# Mutations at the interface of a minibinder and a putative immunity protein

The surface covered by the binder comprised helices and loops of a putative immunity protein from *Paracholeplasma manati*. It was rich in lysine, arginine and histidine, interspersed with nonpolar side chains, and the 64-residue minibinder lay across it with two helices. All structures and binding changes described here were computed, not observed.

Target sequence: MNYIDIIEQRQQKKRKILVEQTDVLLEPLKTALEQASHKVQVLFAFRCVESLKEVLDDFHTDHGLLKRALENGRRWARGEIKMTLVRPDILAIHQLAKETTSPILTAYLHAYAQGLSVIHTPKHALGLPIYELTGLILQQPNNLSLLEEKVRTYLHLLNEAKAQPFTGTWAKFIQG

Starting binder sequence: MFTYDELKKMFQKAEDAYDIFAQLLERSDGDDADEIEEILEKLRNAMDDLFIEMEDAEEKEAKQ

Structure prediction before any mutation:
């Protein structure tokens, strides 16, 4: 059974997540992220969130909240603020995802919030890709080449994060 | 009263629990998925609470 057939079966079962972390599609990315340091995982997540923010600009949603969460997330990762200033924004994004009626927007908003959570939970670095790929399937169904291209983009962003580390100040809890 | 190291261990256990239920969510549908999402929301809140305490404990211990 090919991967598009697997996704169609998941959609027919009305699953909320259409890409699993164990899918062959994600194997190269999962392996590379598991070998990456926390700092590299955070840089990867920020690059993904920034790219997703541009996608979300075409949707009707709370753009001010998304912008503020990203700005505060960067400050948190640099140790300039504590989590107490970022958490309300992250919770609000999750709540917005629950309240919207668009499954595509729901998936992208969850991806955005999951990406920001990598700052304190690097183990969840696949969360953004899983939710974003789900949104992409819903937006452009039956397009395997698009999914494969997106995974190549994730791998490219991860390689850039490894090659161009941020040399400024990091929050103490981010090591590597 | 918990030390940074104690809070970090508690955070890691909550993170592991979250991972288990996140994997279950990936394979869930209908009402089961809704229940698992509620569990994940509560685990995320607990992880965030623990992390806030970790940041406070780290700051206190650095000041000696």
């Amino acid at each position: 059974m090919n991967y598009i057939d697997i996704i169609e079966q998941r959609q027919q079962k009305k699953r909320k997540i259409l890409v699993e972390q164990t899918d062959v599609l994600l194997e190269p990315l999962k392996t590379a992220l598991e070998q990456a340091s926390h700092k590299v995982q955070v840089l990867f997540a920020f690059r993904c969130v920034e790219s997703l923010k541009e996608v979300l600009d075409d949707f009707h949603t709370d753009h001010g909240l998304l912008k503020r969460a990203l700005e505060n997330g960067r400050r948190w990762a640099r140790g300039e603020i504590k989590m107490t200033l970022v958490r309300p924004d992250i919770l609000a994004i999750h709540q917005l995802a629950k309240e919207t009626t668009s499954p595509i927007l729901t998936a992208y908003l969850h991806a955005y919030a999951q990406g920001l959570s990598v700052i304190h939970t690097p183990k969840h670095a696949l969360g953004l890709p899983i939710y974003e790929l789900t949104g992409l399937i819903l937006q452009q169904p039956n397009n395997l080449s698009l999914l494969e291209e997106k995974v190549r983009t994730y791998l490219h962003l991860l390689n850039e994060a490894k090659a161009q580390p941020f040399t400024g100040t990091w929050a103490k809890f981010i090591q590597g | 009263m918990f030390t940074y190291d104690e809070l970090k261990k508690m955070f890691q256990k909550a993170e592991d629990a979250y991972d288990i239920f996140a994997q279950l969510l990936e394979r869930s549908d209908g009402d089961d998925a809704d229940e698992i999402e509620e569990i994940l929301e509560k685990l995320r809140n607990a992880m965030d609470d623990l992390f806030i305490e970790m940041e406070d404990a780290e700051e206190k211990e650095a000041k000696q």

Each mutant was made from, and compared with, the incumbent, meaning the best design up to that point. Residues belong to the binder unless identified as the target's.

## The middle of helix 2 and its C-terminal end

The N45Y/A62E mutant showed poorer predicted binding. Y45 rested against target L91 but lost the backbone hydrogen bond to target R87, while E62 gained a salt bridge to target K172. Helix 1 also shed some packing, and neither mutation could be blamed individually.

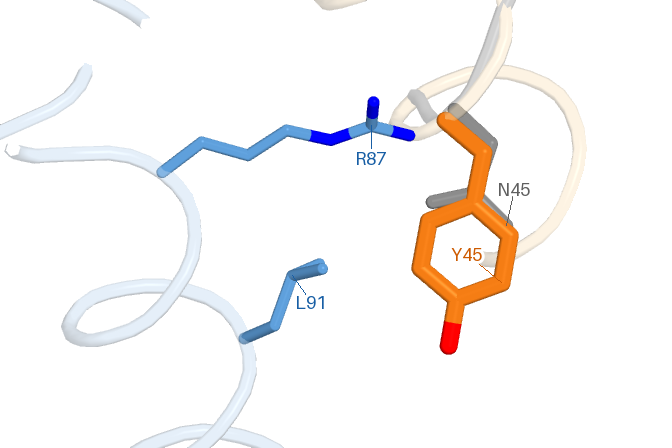
N45Y beside target R87 and L91, with the old side chain in gray, the new one in orange and target residues in blue. These views use one predicted model apiece and draw its polar contacts as dashes; the description keeps to bonds found in a majority of the models.

Against the incumbent, N45S was computed to be equivalent. Serine kept the backbone hydrogen bond to target R87 and bonded to it further, suggesting that a small polar residue sufficed here. The mutation was not retained.

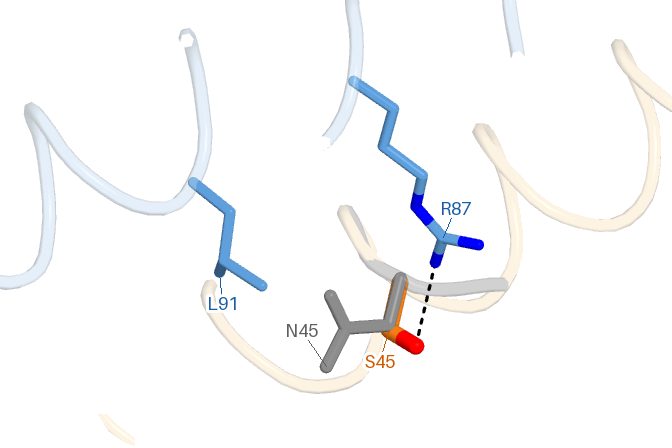
N45S with target R87 and L91.

## Helix 1 and the target's loops

F11N gave a worse predicted binder. Phenylalanine had lain against target H120 and T121, whereas asparagine found no lasting partner, and Y18 lost its hydrogen bond to target Q114. The large ring probably helped to seat helix 1.

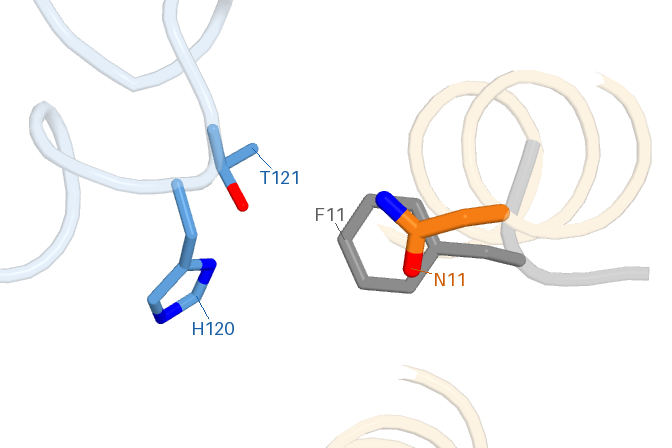
F11N with target H120 and T121.

The modelled affinity of the E26K mutant decreased. Lysine removed a like-charge pairing with target E20 and kept the backbone hydrogen bond to target R15, but gave up packing and hydrogen bonds with target Q21. Those interactions apparently outweighed the repulsion.

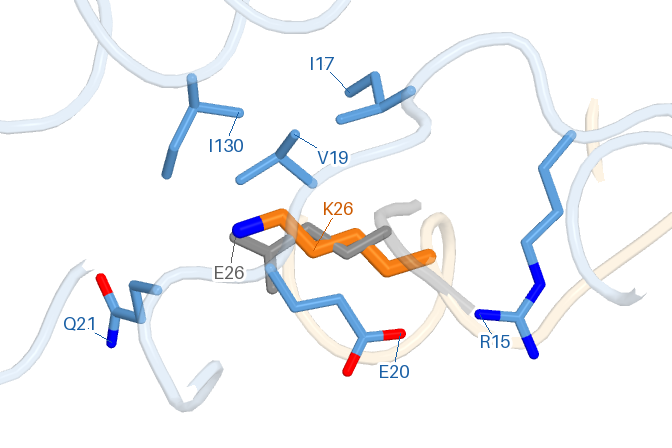
E26K among target R15, I17, E20 and Q21.

## The histidine-rich centre and its charged rim

In the predictions, R44F appeared to compromise binding. Arginine had leaned on target H94, and phenylalanine additionally reached target I90, S117 and H124, although E15 lost its packing against target K123. The wider contact brought no benefit, and the contacts offered no clear reason for the decline.

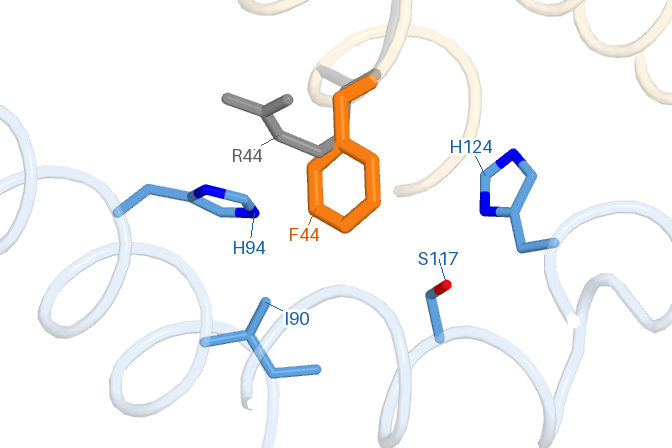
R44F with target I90, H94, S117 and H124.

The E41D mutant showed better predicted binding and became the incumbent. Both acids formed a salt bridge with target K98, and elsewhere R27 gained a hydrogen bond to target T22. The shorter aspartate may have held the same charge pair with less flexibility to lose.

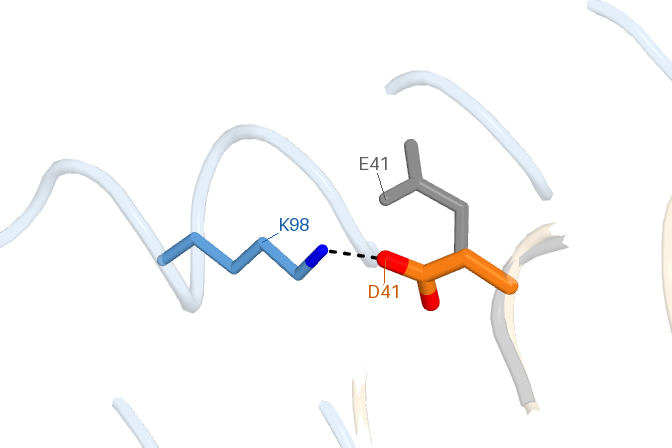
E41D beside target K98.

Relative to this new incumbent, F11L/R44Y was predicted to bind far more weakly. Leucine lost the contact with target H120, and tyrosine exchanged target H94 for target L91 and S117. Further along helix 2, E55 lost its hydrogen bonds to target W76 and M83. Both mutations echoed earlier unfavorable ones, but their shares were not separated.

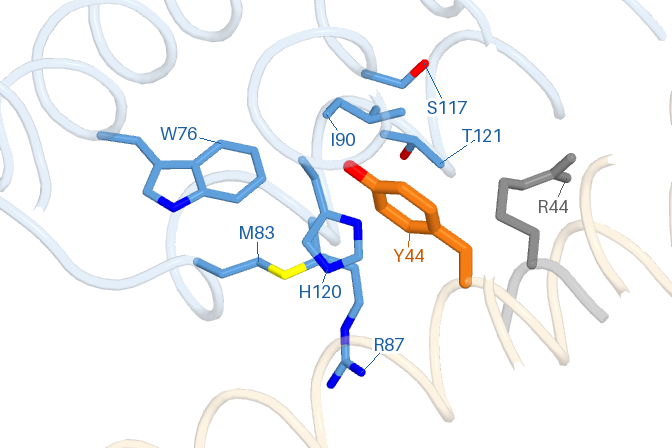
R44Y with nearby target residues, including R87, I90, S117 and H120.

E15D/L25T yielded a worse binder in the model. D15 hydrogen-bonded to target H124 but gave up the glutamate's packing against target T121 and K123. T25 only grazed target I17, on which leucine had rested. Shorter reach at either position could have accounted for the loss.

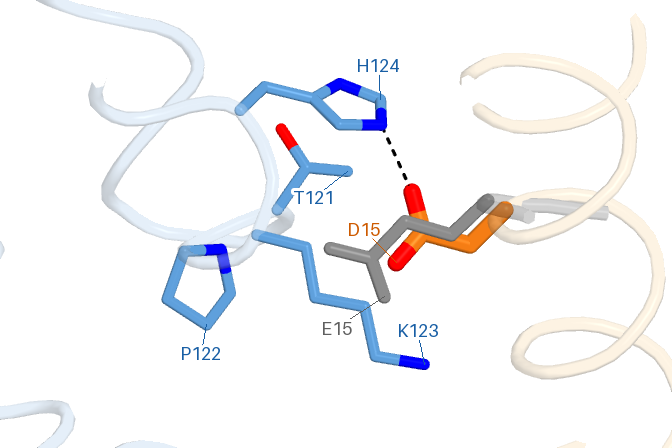
E15D beside target T121, P122, K123 and H124.

## The aromatic patch and its neighbors

The predicted affinity of the D34Q/F51E mutant fell sharply. Q34 lost the salt bridge to target K16. F51 had nestled among target W76, M83, H120 and F173, whereas glutamate engaged only the histidine, through packing and a hydrogen bond. A carboxylate was probably ill suited to this largely nonpolar patch, although the missing salt bridge may also have mattered.

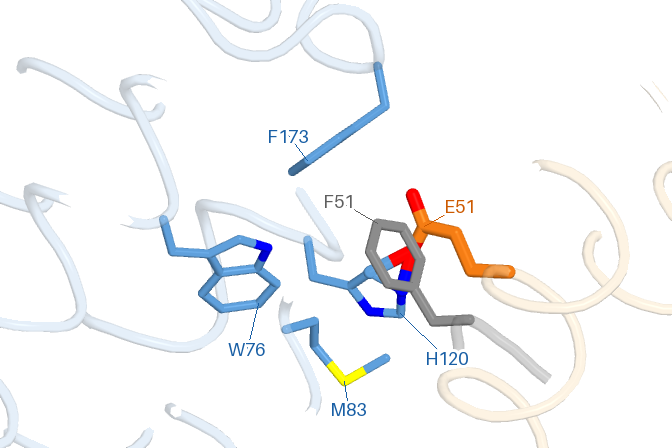
F51E with target W76, M83, H120 and F173.

By computation, N45W/F51N appeared to compromise binding severely. Tryptophan preserved the backbone hydrogen bond to target R87 and added packing against target R87 and L91. N51, however, touched only target H120, plausibly because it was too short to span the patch. A cost from the bulky tryptophan could not be excluded.

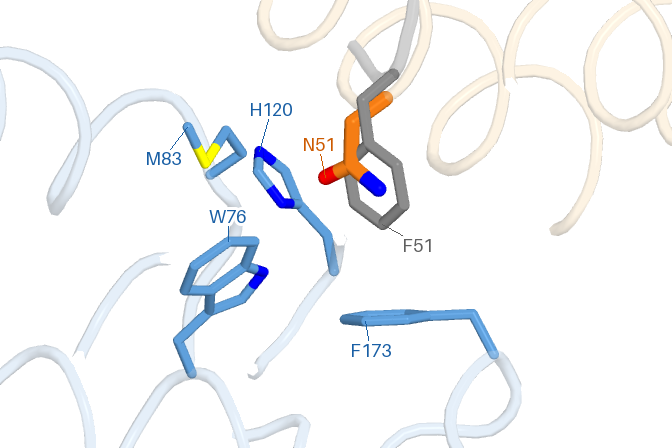
F51N with target W76, M83, H120 and F173.

The F11I/D48N mutant showed poorer modelled binding. Like asparagine and leucine before it, isoleucine at position 11 made no persistent contact. N48 still lay against target M83 and R87, but lacked the salt bridge to that arginine and the hydrogen bond to target H120. The amide thus preserved the acid's shape without its polar interactions, though either mutation could have caused the decline.

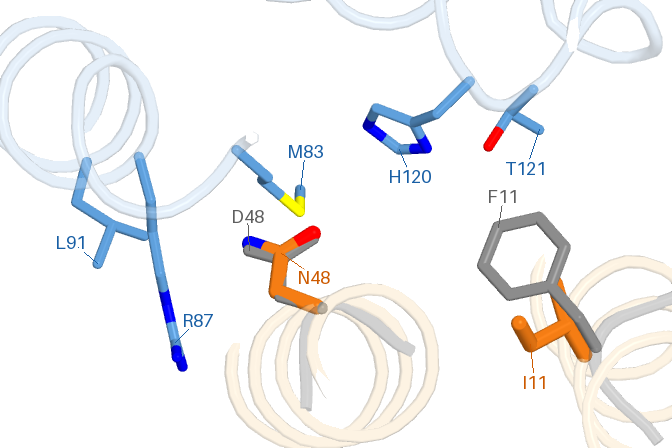
D48N and F11I with target M83, R87, L91, H120 and T121.

Compared with the incumbent, L25F/F51Q was predicted to bind more strongly, and both mutations were carried forward alongside E41D. F25 kept the contact with target I17 and extended to target K16. Q51 retained the packing against target W76, M83, H120 and F173, perhaps because glutamine is longer than asparagine and, unlike glutamate, uncharged. D19 also settled against target H124, and E55 against target F173. The gain could be assigned only to the pair.

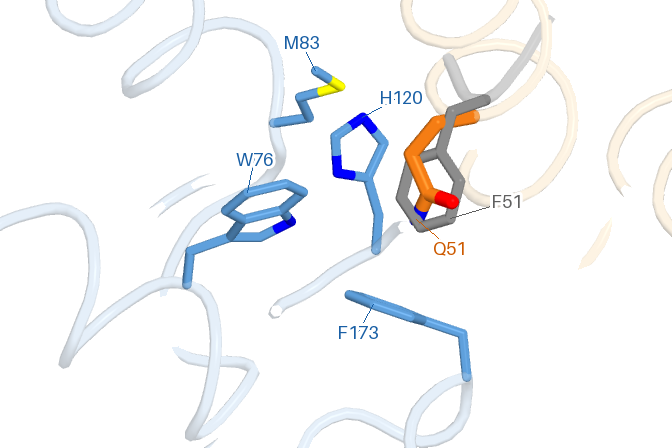
F51Q with target W76, M83, H120 and F173.

## The start of helix 1 and the end of helix 2

K8R produced essentially no change in predicted binding and was not kept. Lysine had only brushed target Q175, whereas arginine lay against it and hydrogen-bonded to the backbone of target F173. E55 lost its own contact with that phenylalanine, which may have offset the additions.

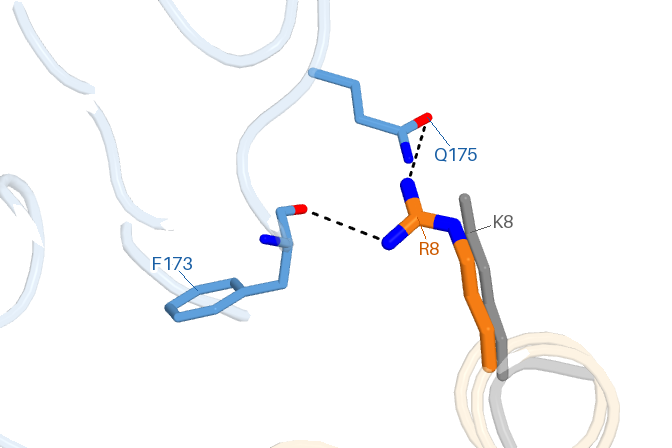
K8R beside target F173 and Q175.

The computed affinity of the E15Y/E55W mutant dropped steeply. E15 had rested along target T121, K123 and H124, with a backbone hydrogen bond to the histidine, which tyrosine merely skimmed. W55 contacted target W76 and M83 but lacked the glutamate's hydrogen bonds to them. F11 also lost its packing, and D16 its salt bridge to target K123, suggesting that one or both bulky rings had displaced the binder.

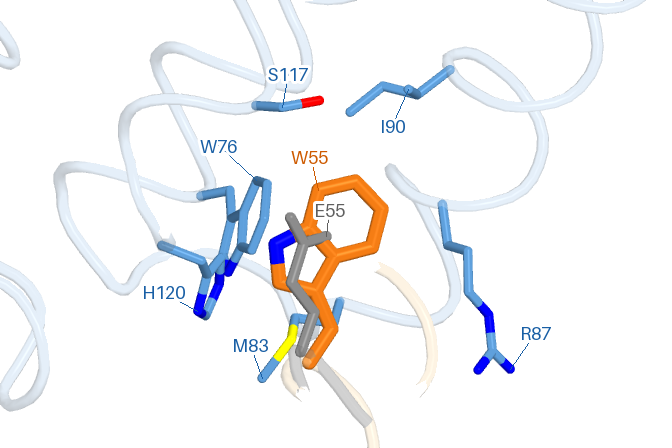
E55W with target residues including W76, M83, R87 and H120, the old binder superimposed on the new pose.

According to the model, K8L/E59Q appeared roughly neutral for binding, and the incumbent stood. Leucine gave up a marginal contact with target Q175, while Q59 replaced the salt bridge to target K82 with a hydrogen bond. These peripheral charges seemed dispensable, at least when removed together.

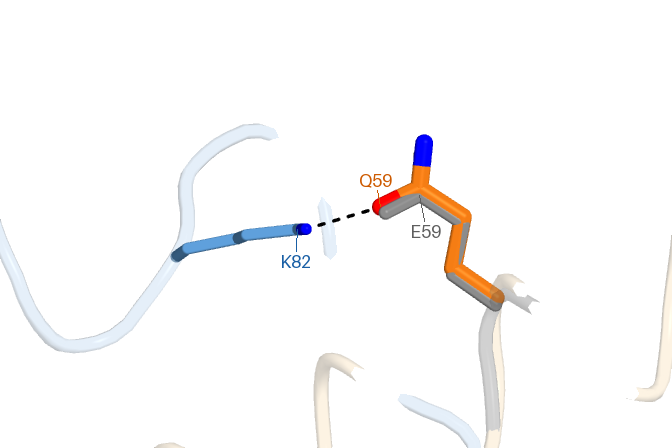
E59Q beside target K82.

The E15V mutant showed about the same predicted binding and was not adopted. Valine lost the backbone hydrogen bond to target H124 but still fitted against target T121, K123 and H124. Because aspartate and tyrosine had each lost much of this packing, fit against the loop probably mattered more than charge.

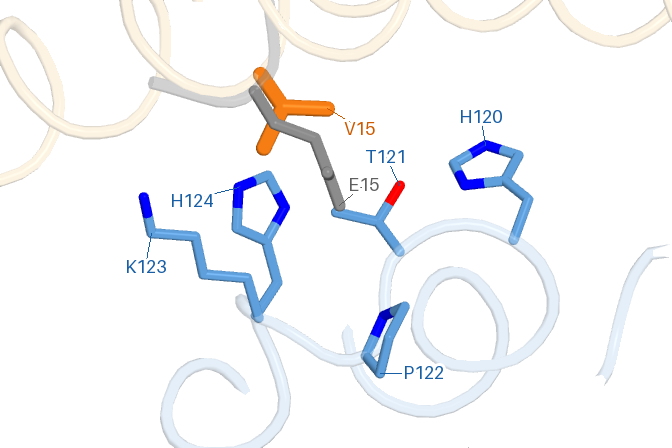
E15V with target H120, T121, P122, K123 and H124.

## The interface as a whole

The best design carried L25F, E41D and F51Q. It was predicted to bind far better than the starting design, and its interface was modelled with confidence.

Final binder sequence: MFTYDELKKMFQKAEDAYDIFAQLFERSDGDDADEIEEILDKLRNAMDDLQIEMEDAEEKEAKQ

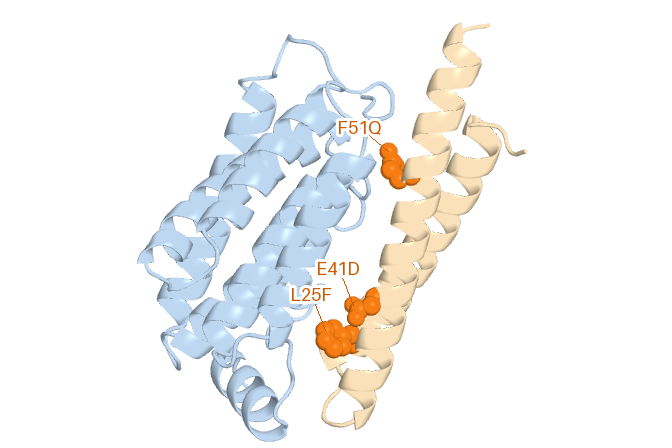
The final complex, with the target in pale blue, the binder in pale orange and the side chains changed by L25F, E41D and F51Q as orange spheres.

On helix 1, the predictions favored phenylalanine at position 11 against target H120 and T121, and glutamate at 26 for hydrogen bonding to target Q21. Position 15 accepted glutamate or valine, both of which followed the target's loop. A large nonpolar residue appeared to suit position 25 beside target I17, although phenylalanine was tested only together with Q51.

On helix 2, they favored aspartate over glutamate at 41 opposite target K98, arginine at 44, and a small polar residue at 45. Position 51 seemed to need an uncharged side chain long enough to span target W76, M83, H120 and F173, as phenylalanine and glutamine did. Evidence from paired mutations also supported keeping the acids at 34, 48 and 55, which engaged target K16, R87 and W76, respectively.

The predictions argued against smaller residues at 11, charge reversal at 26 and aromatic rings at 44. Less certainly, because the mutations came in pairs, they disfavored a short or charged residue at 51 and bulky rings at 15, 45 and 55. Overall, they favored acids facing the target's basic residues and side chains sized to their sites, and extra contacts alone did not ensure better predicted binding.